A helical minibinder against a YdhG-like domain

A leucine on a helix near the C-terminus of the YdhG-like domain-containing protein from Erysipelotrichales lay at the centre of the site studied here, with aromatic rings, lysines and amide side chains around it. Against this target, a 76-residue minibinder was edited in successive designs, each built on the best design so far. All structures and binding outcomes described here were predicted by computation, and none was measured.

Target sequence: MWQCPKCKRVFKRKNQSHYCGEKPTTIDEYIARQEKEIQPLLIELKDIINKAIPEAKATIAWGMPTWKNNDNIIHFAVNKNDISLYPGKEAVLFFHDHLSDYKVHNGVIKILFTQPLSEKLITKIAKWCYLQDINQE

Starting binder sequence: SLQMMMRGMRHVKKHAKSKGLKKLGKKMFRLLIMLIMLDGDDDKMSKAEKKKMKKKVKKELRKLMKQARKAIKAAQ

The predicted pose of the binder on its target:
Amino acid sequence: MWQCPKCKRVFKRKNQSHYCGEKPTTIDEYIARQEKEIQPLLIELKDIINKAIPEAKATIAWGMPTWKNNDNIIHFAVNKNDISLYPGKEAVLFFHDHLSDYKVHNGVIKILFTQPLSEKLITKIAKWCYLQDINQE
Amino acid sequence: SLQMMMRGMRHVKKHAKSKGLKKLGKKMFRLLIMLIMLDGDDDKMSKAEKKKMKKKVKKELRKLMKQARKAIKAAQ
């Protein structure tokens, strides 16, 4: 048995490889942990969503950047080669005809790091998701 | 602004105790969806047609917000 001196997790093997560290608590902290090369893209994405839905709370849920009001509204997560945007299945269905440039899987929109962000489309999606959230009040 | 109109709908839904106010809230919701979608680079409508439709939708939303405010005040 070995306890990591940094994160205090216990493993079977001495110096066992693992994700070591506490989860980020803010979107800015989450972004700061990513590769420096993609941080400007992530800051741009955060700024677009913040501007689109300024009354939603920007936070971390499920280890991901999250905007919340009554429920979780929209998330994003960084993967090895792309960003997953999580607007929910109903949003993906509603915006289907606007998503031809993106891979879409199980209510998730994949944005390659090499693709420019569509501020107009992301704004519409975020506002639509927020409007659904406030409509259920 | 769009944000102000969304706040108006939230207010109506929060105070919608009557069927009439609930109907106003639903109509506001549909108009707000239209307003979100009219912004941007959709090729199906010209820029001038989008501007004209946005103006129409905003005018109708302002009318409904005024009507809802009067109804909420009257119920207090």

The central leucine, the target's L131, was surrounded by M6 and M9 from the binder's first helix and F29, L32, I33 and I36 from its second. The binder's R7 and R10 formed salt bridges with the target's E55, while its M37 rested against the target's F94 and F95.

The first design changed Q to N at position 3 and I to V at position 36, and it ranked higher than the starting binder. The shorter amide stayed beside the target's P54 but hydrogen-bonded to K127 in place of E55. The valine still met the target's K124 and K127, although it no longer reached L131, and the binder's I33 shifted its contact from the target's F94 to W128. Neither edit could be credited alone, and both were carried forward.

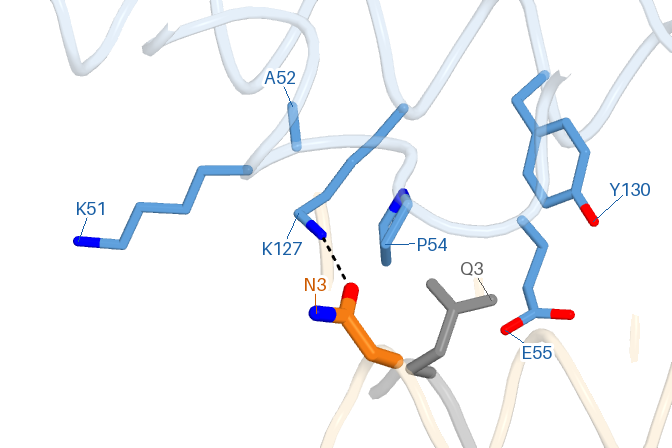
Q to N at position 3 beside the target's P54, E55 and K127, with the old side chain in gray, the new one in orange and target residues in blue. The close-ups each come from a single predicted structure, whose polar contacts are dashed; some don't hold up in repeat predictions, and the text doesn't count them.

Next came M to F at position 9, F to Y at position 29 and I to T at position 33, for which predicted binding was weaker than for the best design so far. The binder's F9 reached the target's L131, and Y29 added a hydrogen bond to the target's Q132. However, where isoleucine had lain against the target's W128 and L131, threonine only grazed F94 and L131. The loss of nonpolar packing may have outweighed the gains, and the edits were dropped.

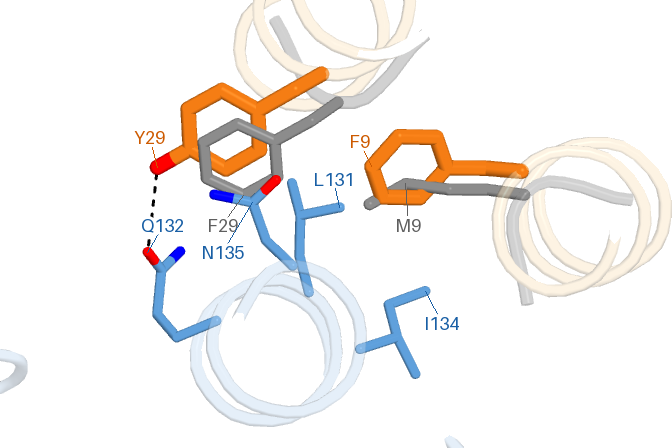
F to Y at position 29 and M to F at position 9, with the target's L131, Q132, I134 and N135.

With M to D at position 37 and D to E at position 43, the third design scored far below the best so far. Methionine had covered the target's F94 and F95, whereas aspartate scarcely reached F94. Loop position 43 had no lasting contact in either form, so the likelier cause was a short, charged side chain facing an aromatic patch.

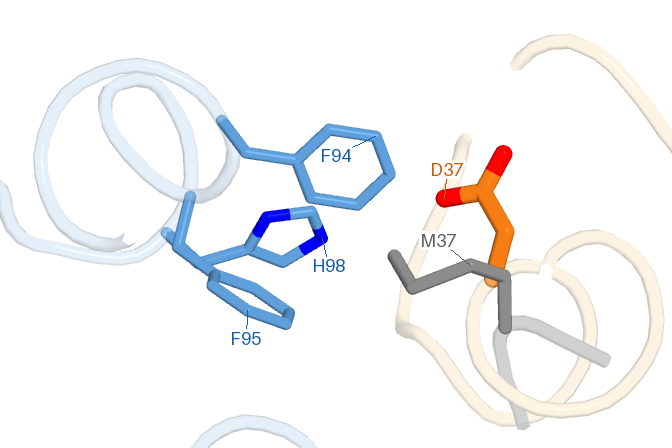
M to D at position 37, with the target's F94, F95 and H98.

The fourth design combined R to W at position 10, F to N at position 29 and D to N at position 39, and was much less likely to bind, by the model. It could not be placed reliably on the target. The edits removed the arginine that paired with the target's E55 and the ring that covered L131, and either loss could have mattered.

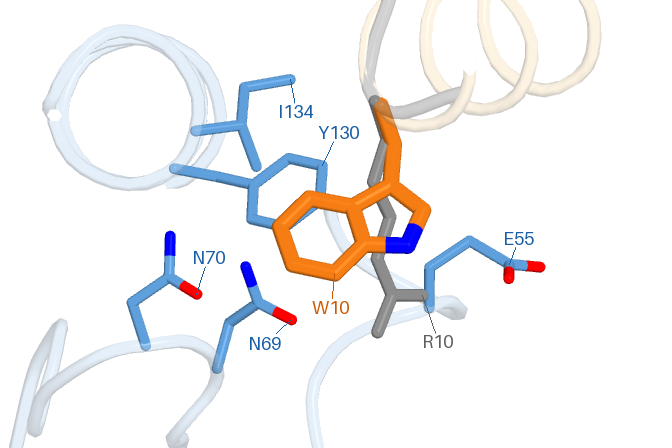
R to W at position 10, laid onto the earlier design's pose near the target's E55, N69, Y130 and I134.

Changing F to M at position 29 and D to E at position 39 was predicted to be harmful. Position 39 kept its backbone hydrogen bond to the target's K124. Methionine still touched the target's L131 and N135 but exchanged Q132 for I134, and the binder's I33 lost its hold on the target's W128 and L131. A rigid ring at position 29 may have supported the neighbouring packing better than a flexible chain did.

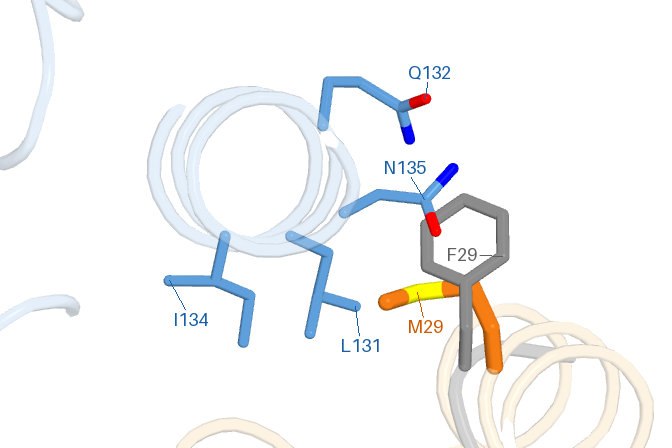
F to M at position 29, with the target's L131, Q132, I134 and N135.

The sixth design, K to S at position 22 with F to K at position 29, ranked far lower. No dependable arrangement of the complex emerged. Because the binder's K22 had made no regular contact, suspicion fell on position 29, where a charged side chain replaced the ring lying over the target's L131, Q132 and N135.

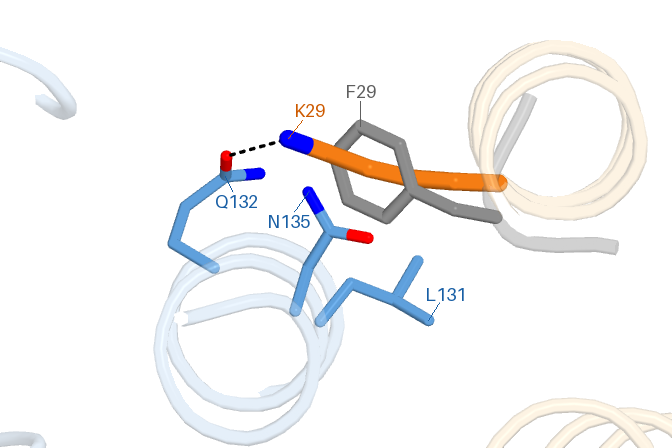
F to K at position 29, with the target's L131, Q132 and N135.

Predicted binding was also much weaker after L to Y at position 2, M to W at position 9 and I to F at position 33. The original side chains had fitted along the target's helix from K127 to N135. Their bulkier aromatic replacements may have crowded that surface, although the binder's position was too uncertain to show this.

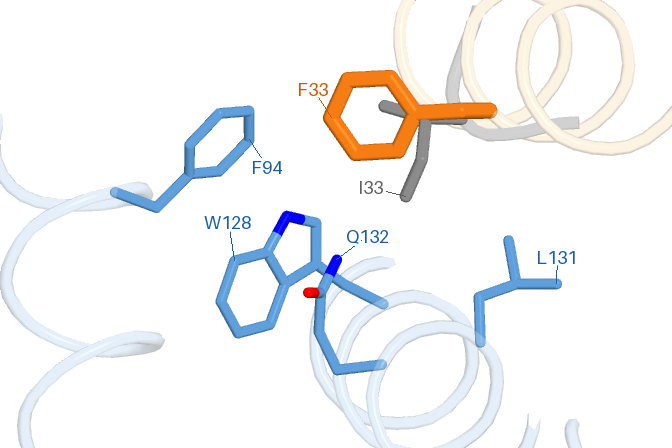
I to F at position 33, with the target's F94, W128, L131 and Q132.

The eighth design carried L to T at position 2, N to Y at position 3 and I to F at position 33, and scored far below the best so far. Its new contacts could not be read with confidence. It altered both N-terminal residues that had met the target's K127 and repeated the phenylalanine at position 33, leaving several possible causes.

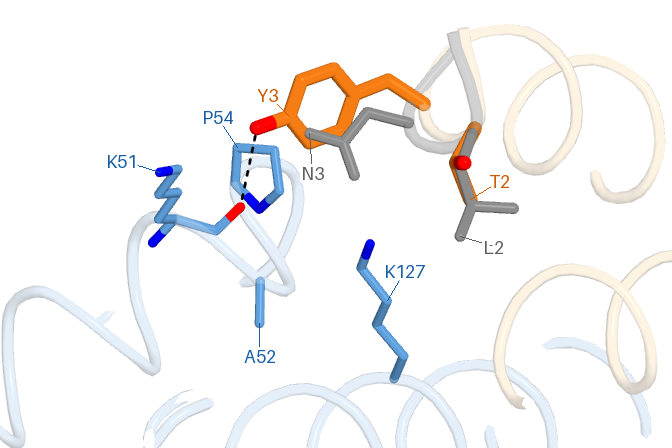
N to Y at position 3 and L to T at position 2, with the target's K51, A52, P54 and K127.

Together, S to N at position 18, F to K at position 29 and V to I at position 36 were predicted to be very harmful. Loop position 18 stayed out of the interface, and isoleucine regained the target's L131. Lysine lay along the target's L131 and N135 and hydrogen-bonded to Q132, so the contacts alone did not explain so large a fall. One possibility was the cost of drawing a charge out of water beside a leucine.

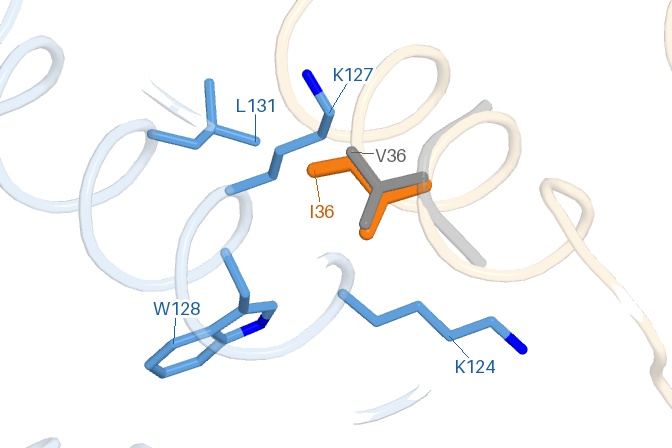
V to I at position 36, with the target's K124, K127, W128 and L131.

The tenth design changed N to D at position 3, M to S at position 9 and V to T at position 36, and ranked far lower. The model found no convincing fit. Serine was probably too short to replace methionine against the target's I134 and N135, while threonine put a hydroxyl where valine had offered a methyl group to the target's K124 and K127.

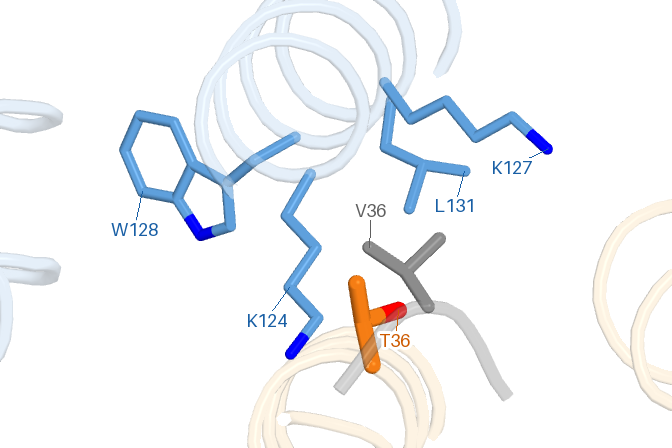
V to T at position 36, with the target's K124, K127, W128 and L131.

After M to E at position 37 and D to Y at position 39, the binder was far less likely to bind, by the model. Its placement was again unresolved. As in the third design, an acid replaced the methionine facing the target's F94 and F95, which suggested that a longer side chain did not make the charge acceptable. The tyrosine in the loop may also have contributed.

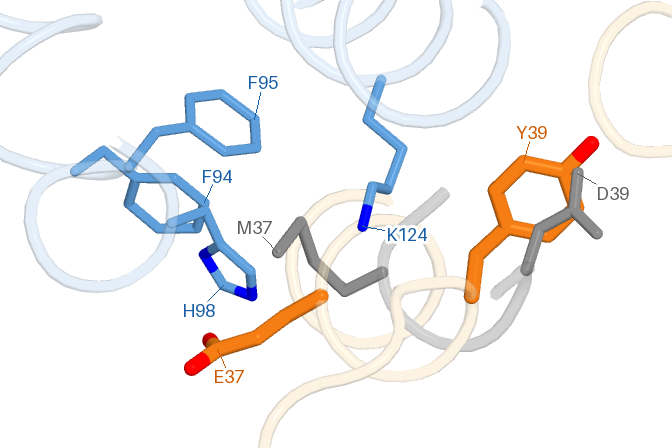
M to E at position 37 and D to Y at position 39, with the target's F94, F95, H98 and K124.

The twelfth design introduced R to E at position 10, F to T at position 29 and L to A at position 32, and its predicted binding was much weaker. With no trustworthy complex to inspect, only the old contacts offered clues. Glutamate would be expected to repel the target's E55, and the two smaller side chains would leave L131 less well covered.

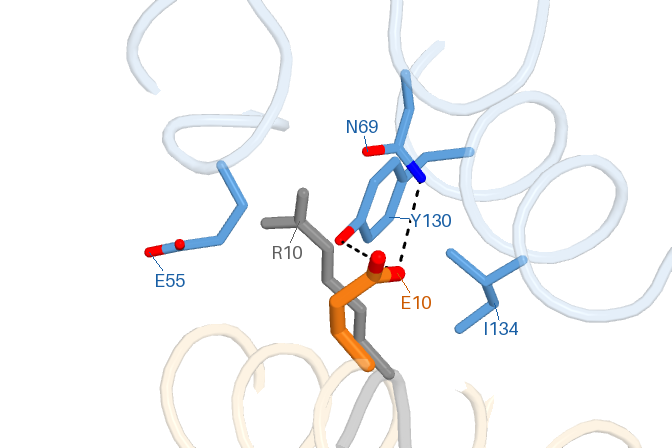
R to E at position 10, with the target's E55, N69, Y130 and I134.

A design with N to Y at position 3, I to F at position 33 and V to W at position 36 scored far below the best so far. It settled into no clear orientation. Positions 33 and 36 lay about a turn apart, facing the target's helix from K124 to L131, and large rings there may have held the two helices apart.

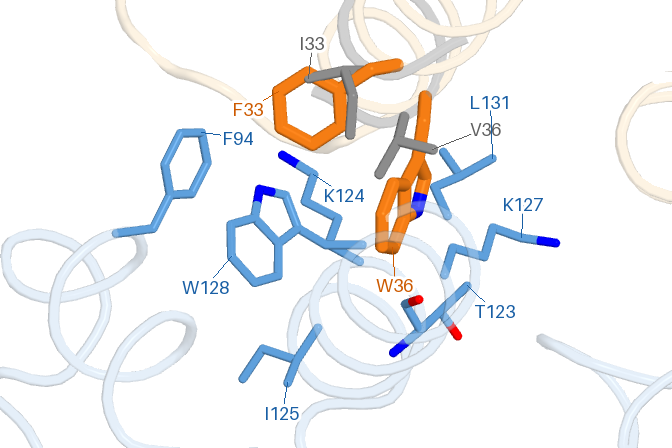
V to W at position 36 and I to F at position 33, laid onto the earlier design's pose near the target's F94, K124, K127, W128 and L131.

The fourteenth design changed N to L at position 3, R to Q at position 10 and I to F at position 33, and likewise ranked far lower. Its interface was uncertain. Leucine could not supply a side-chain hydrogen bond to the target's K127, nor glutamine a salt bridge to E55. Every design containing F33 had fared very poorly, although that edit never appeared alone.

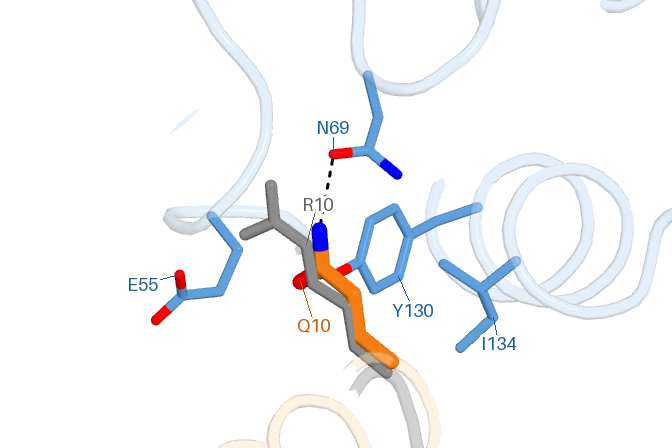
R to Q at position 10, with the target's E55, N69, Y130 and I134.

M to F at position 9, R to K at position 10 and F to Y at position 29 were together predicted to be helpful relative to the first design, until then the best so far. Phenylalanine kept methionine's contacts with the target's I134 and N135 and extended to L131, while tyrosine preserved the ring over L131, Q132 and N135. Lysine gave up the salt bridge to the target's E55 but retained the hydrogen bond to N69 and the contact with I134. The same aromatic pair had appeared in the second design, so the different result pointed to keeping I33, introducing K10, or both. All three edits were carried forward.

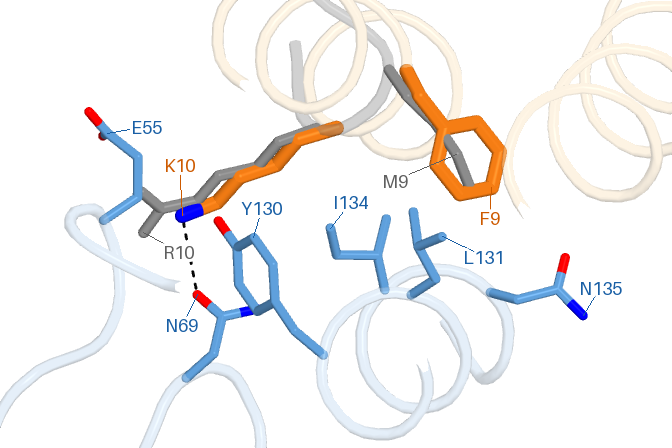
R to K at position 10 and M to F at position 9, with the target's E55, N69, L131, I134 and N135.

On this new background, V to I at position 36 and D to V at position 43 gave much weaker predicted binding. Isoleucine met the target's K124 and K127 just as valine had, and position 43 remained outside the interface. The binder's Y29 gained a hydrogen bond to the target's Q132, while I33 lost the target's W128. These small shifts did not account for the result, though valine may have suited the loop less well than aspartate. Neither edit was kept.

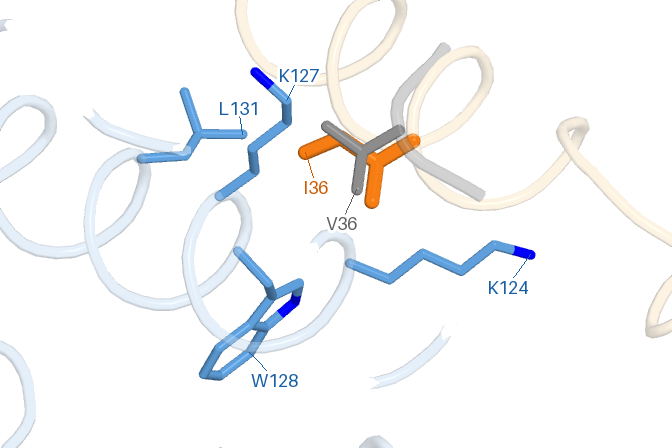
V to I at position 36, beside the target's K124, K127, W128 and L131.

The seventeenth design combined M to H at position 5, V to I at position 36 and K to A at position 50, and scored above the best design so far. This time isoleucine reached the target's L131 as well as K124 and K127. The binder's Y29 hydrogen-bonded to the target's Q132 and its D41 came against the target's K120, while K13 and I33 lost the target's I134 and W128, respectively. Position 5 in the first helix and position 50 in the third had no persistent target contact, so any effect of theirs was presumably indirect. Isoleucine at position 36 had also appeared in much poorer designs and could not take the credit alone. All three edits were retained.

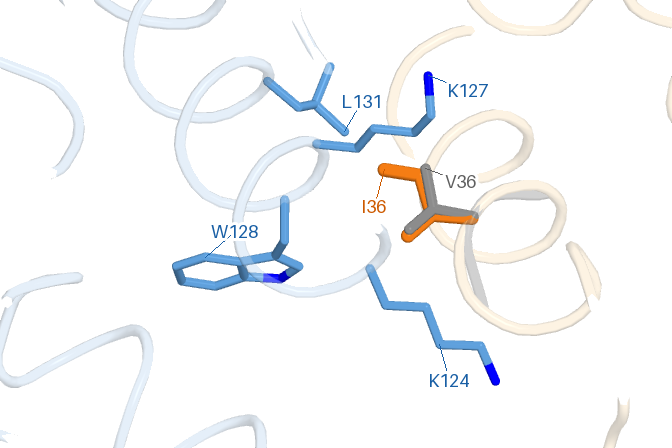
V to I at position 36, facing the target's K124, K127, W128 and L131.

This last design was the best overall and ranked far higher than the starting binder, with a confidently predicted interface. It differed from the start by N3, H5, F9, K10, Y29 and A50, position 36 having returned to isoleucine.

Final binder sequence: SLNMHMRGFKHVKKHAKSKGLKKLGKKMYRLLIMLIMLDGDDDKMSKAEAKKMKKKVKKELRKLMKQARKAIKAAQ

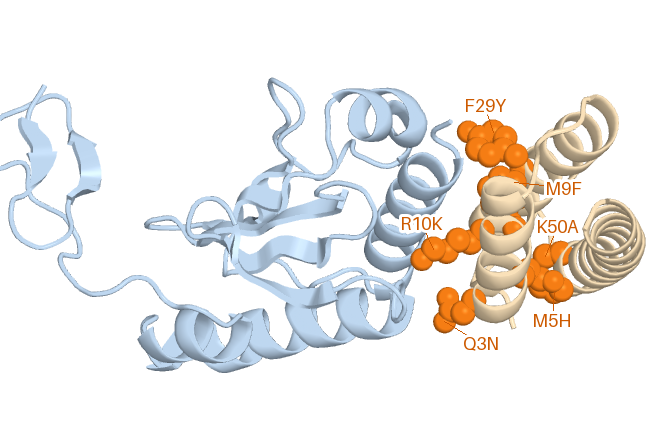
The whole final complex, with the target in pale blue, the binder in pale orange and the side chains that differ from the start as orange spheres.

Taken together, the predictions favored a binder that enclosed the target's L131 with largely nonpolar side chains at positions 6, 9, 29, 32, 33 and 36. Because edits always came in groups, the preference at each position remained an inference. Position 29 was best served by phenylalanine or tyrosine, position 9 by methionine or phenylalanine, position 33 by isoleucine and position 36 by valine or isoleucine. M6 and L32 completed this core, and M37 covered the target's F94 and F95. Around the rim, the favored binder offered an amide at position 3 to the target's K127, arginine at position 7 to E55, lysine or arginine at position 10 to N69 and I134, and lysine at position 13 to N135. The predictions argued against acids at positions 10 and 37, charged or small polar residues at position 29, serine or tryptophan at position 9, and either threonine or bulky rings at positions 33 and 36.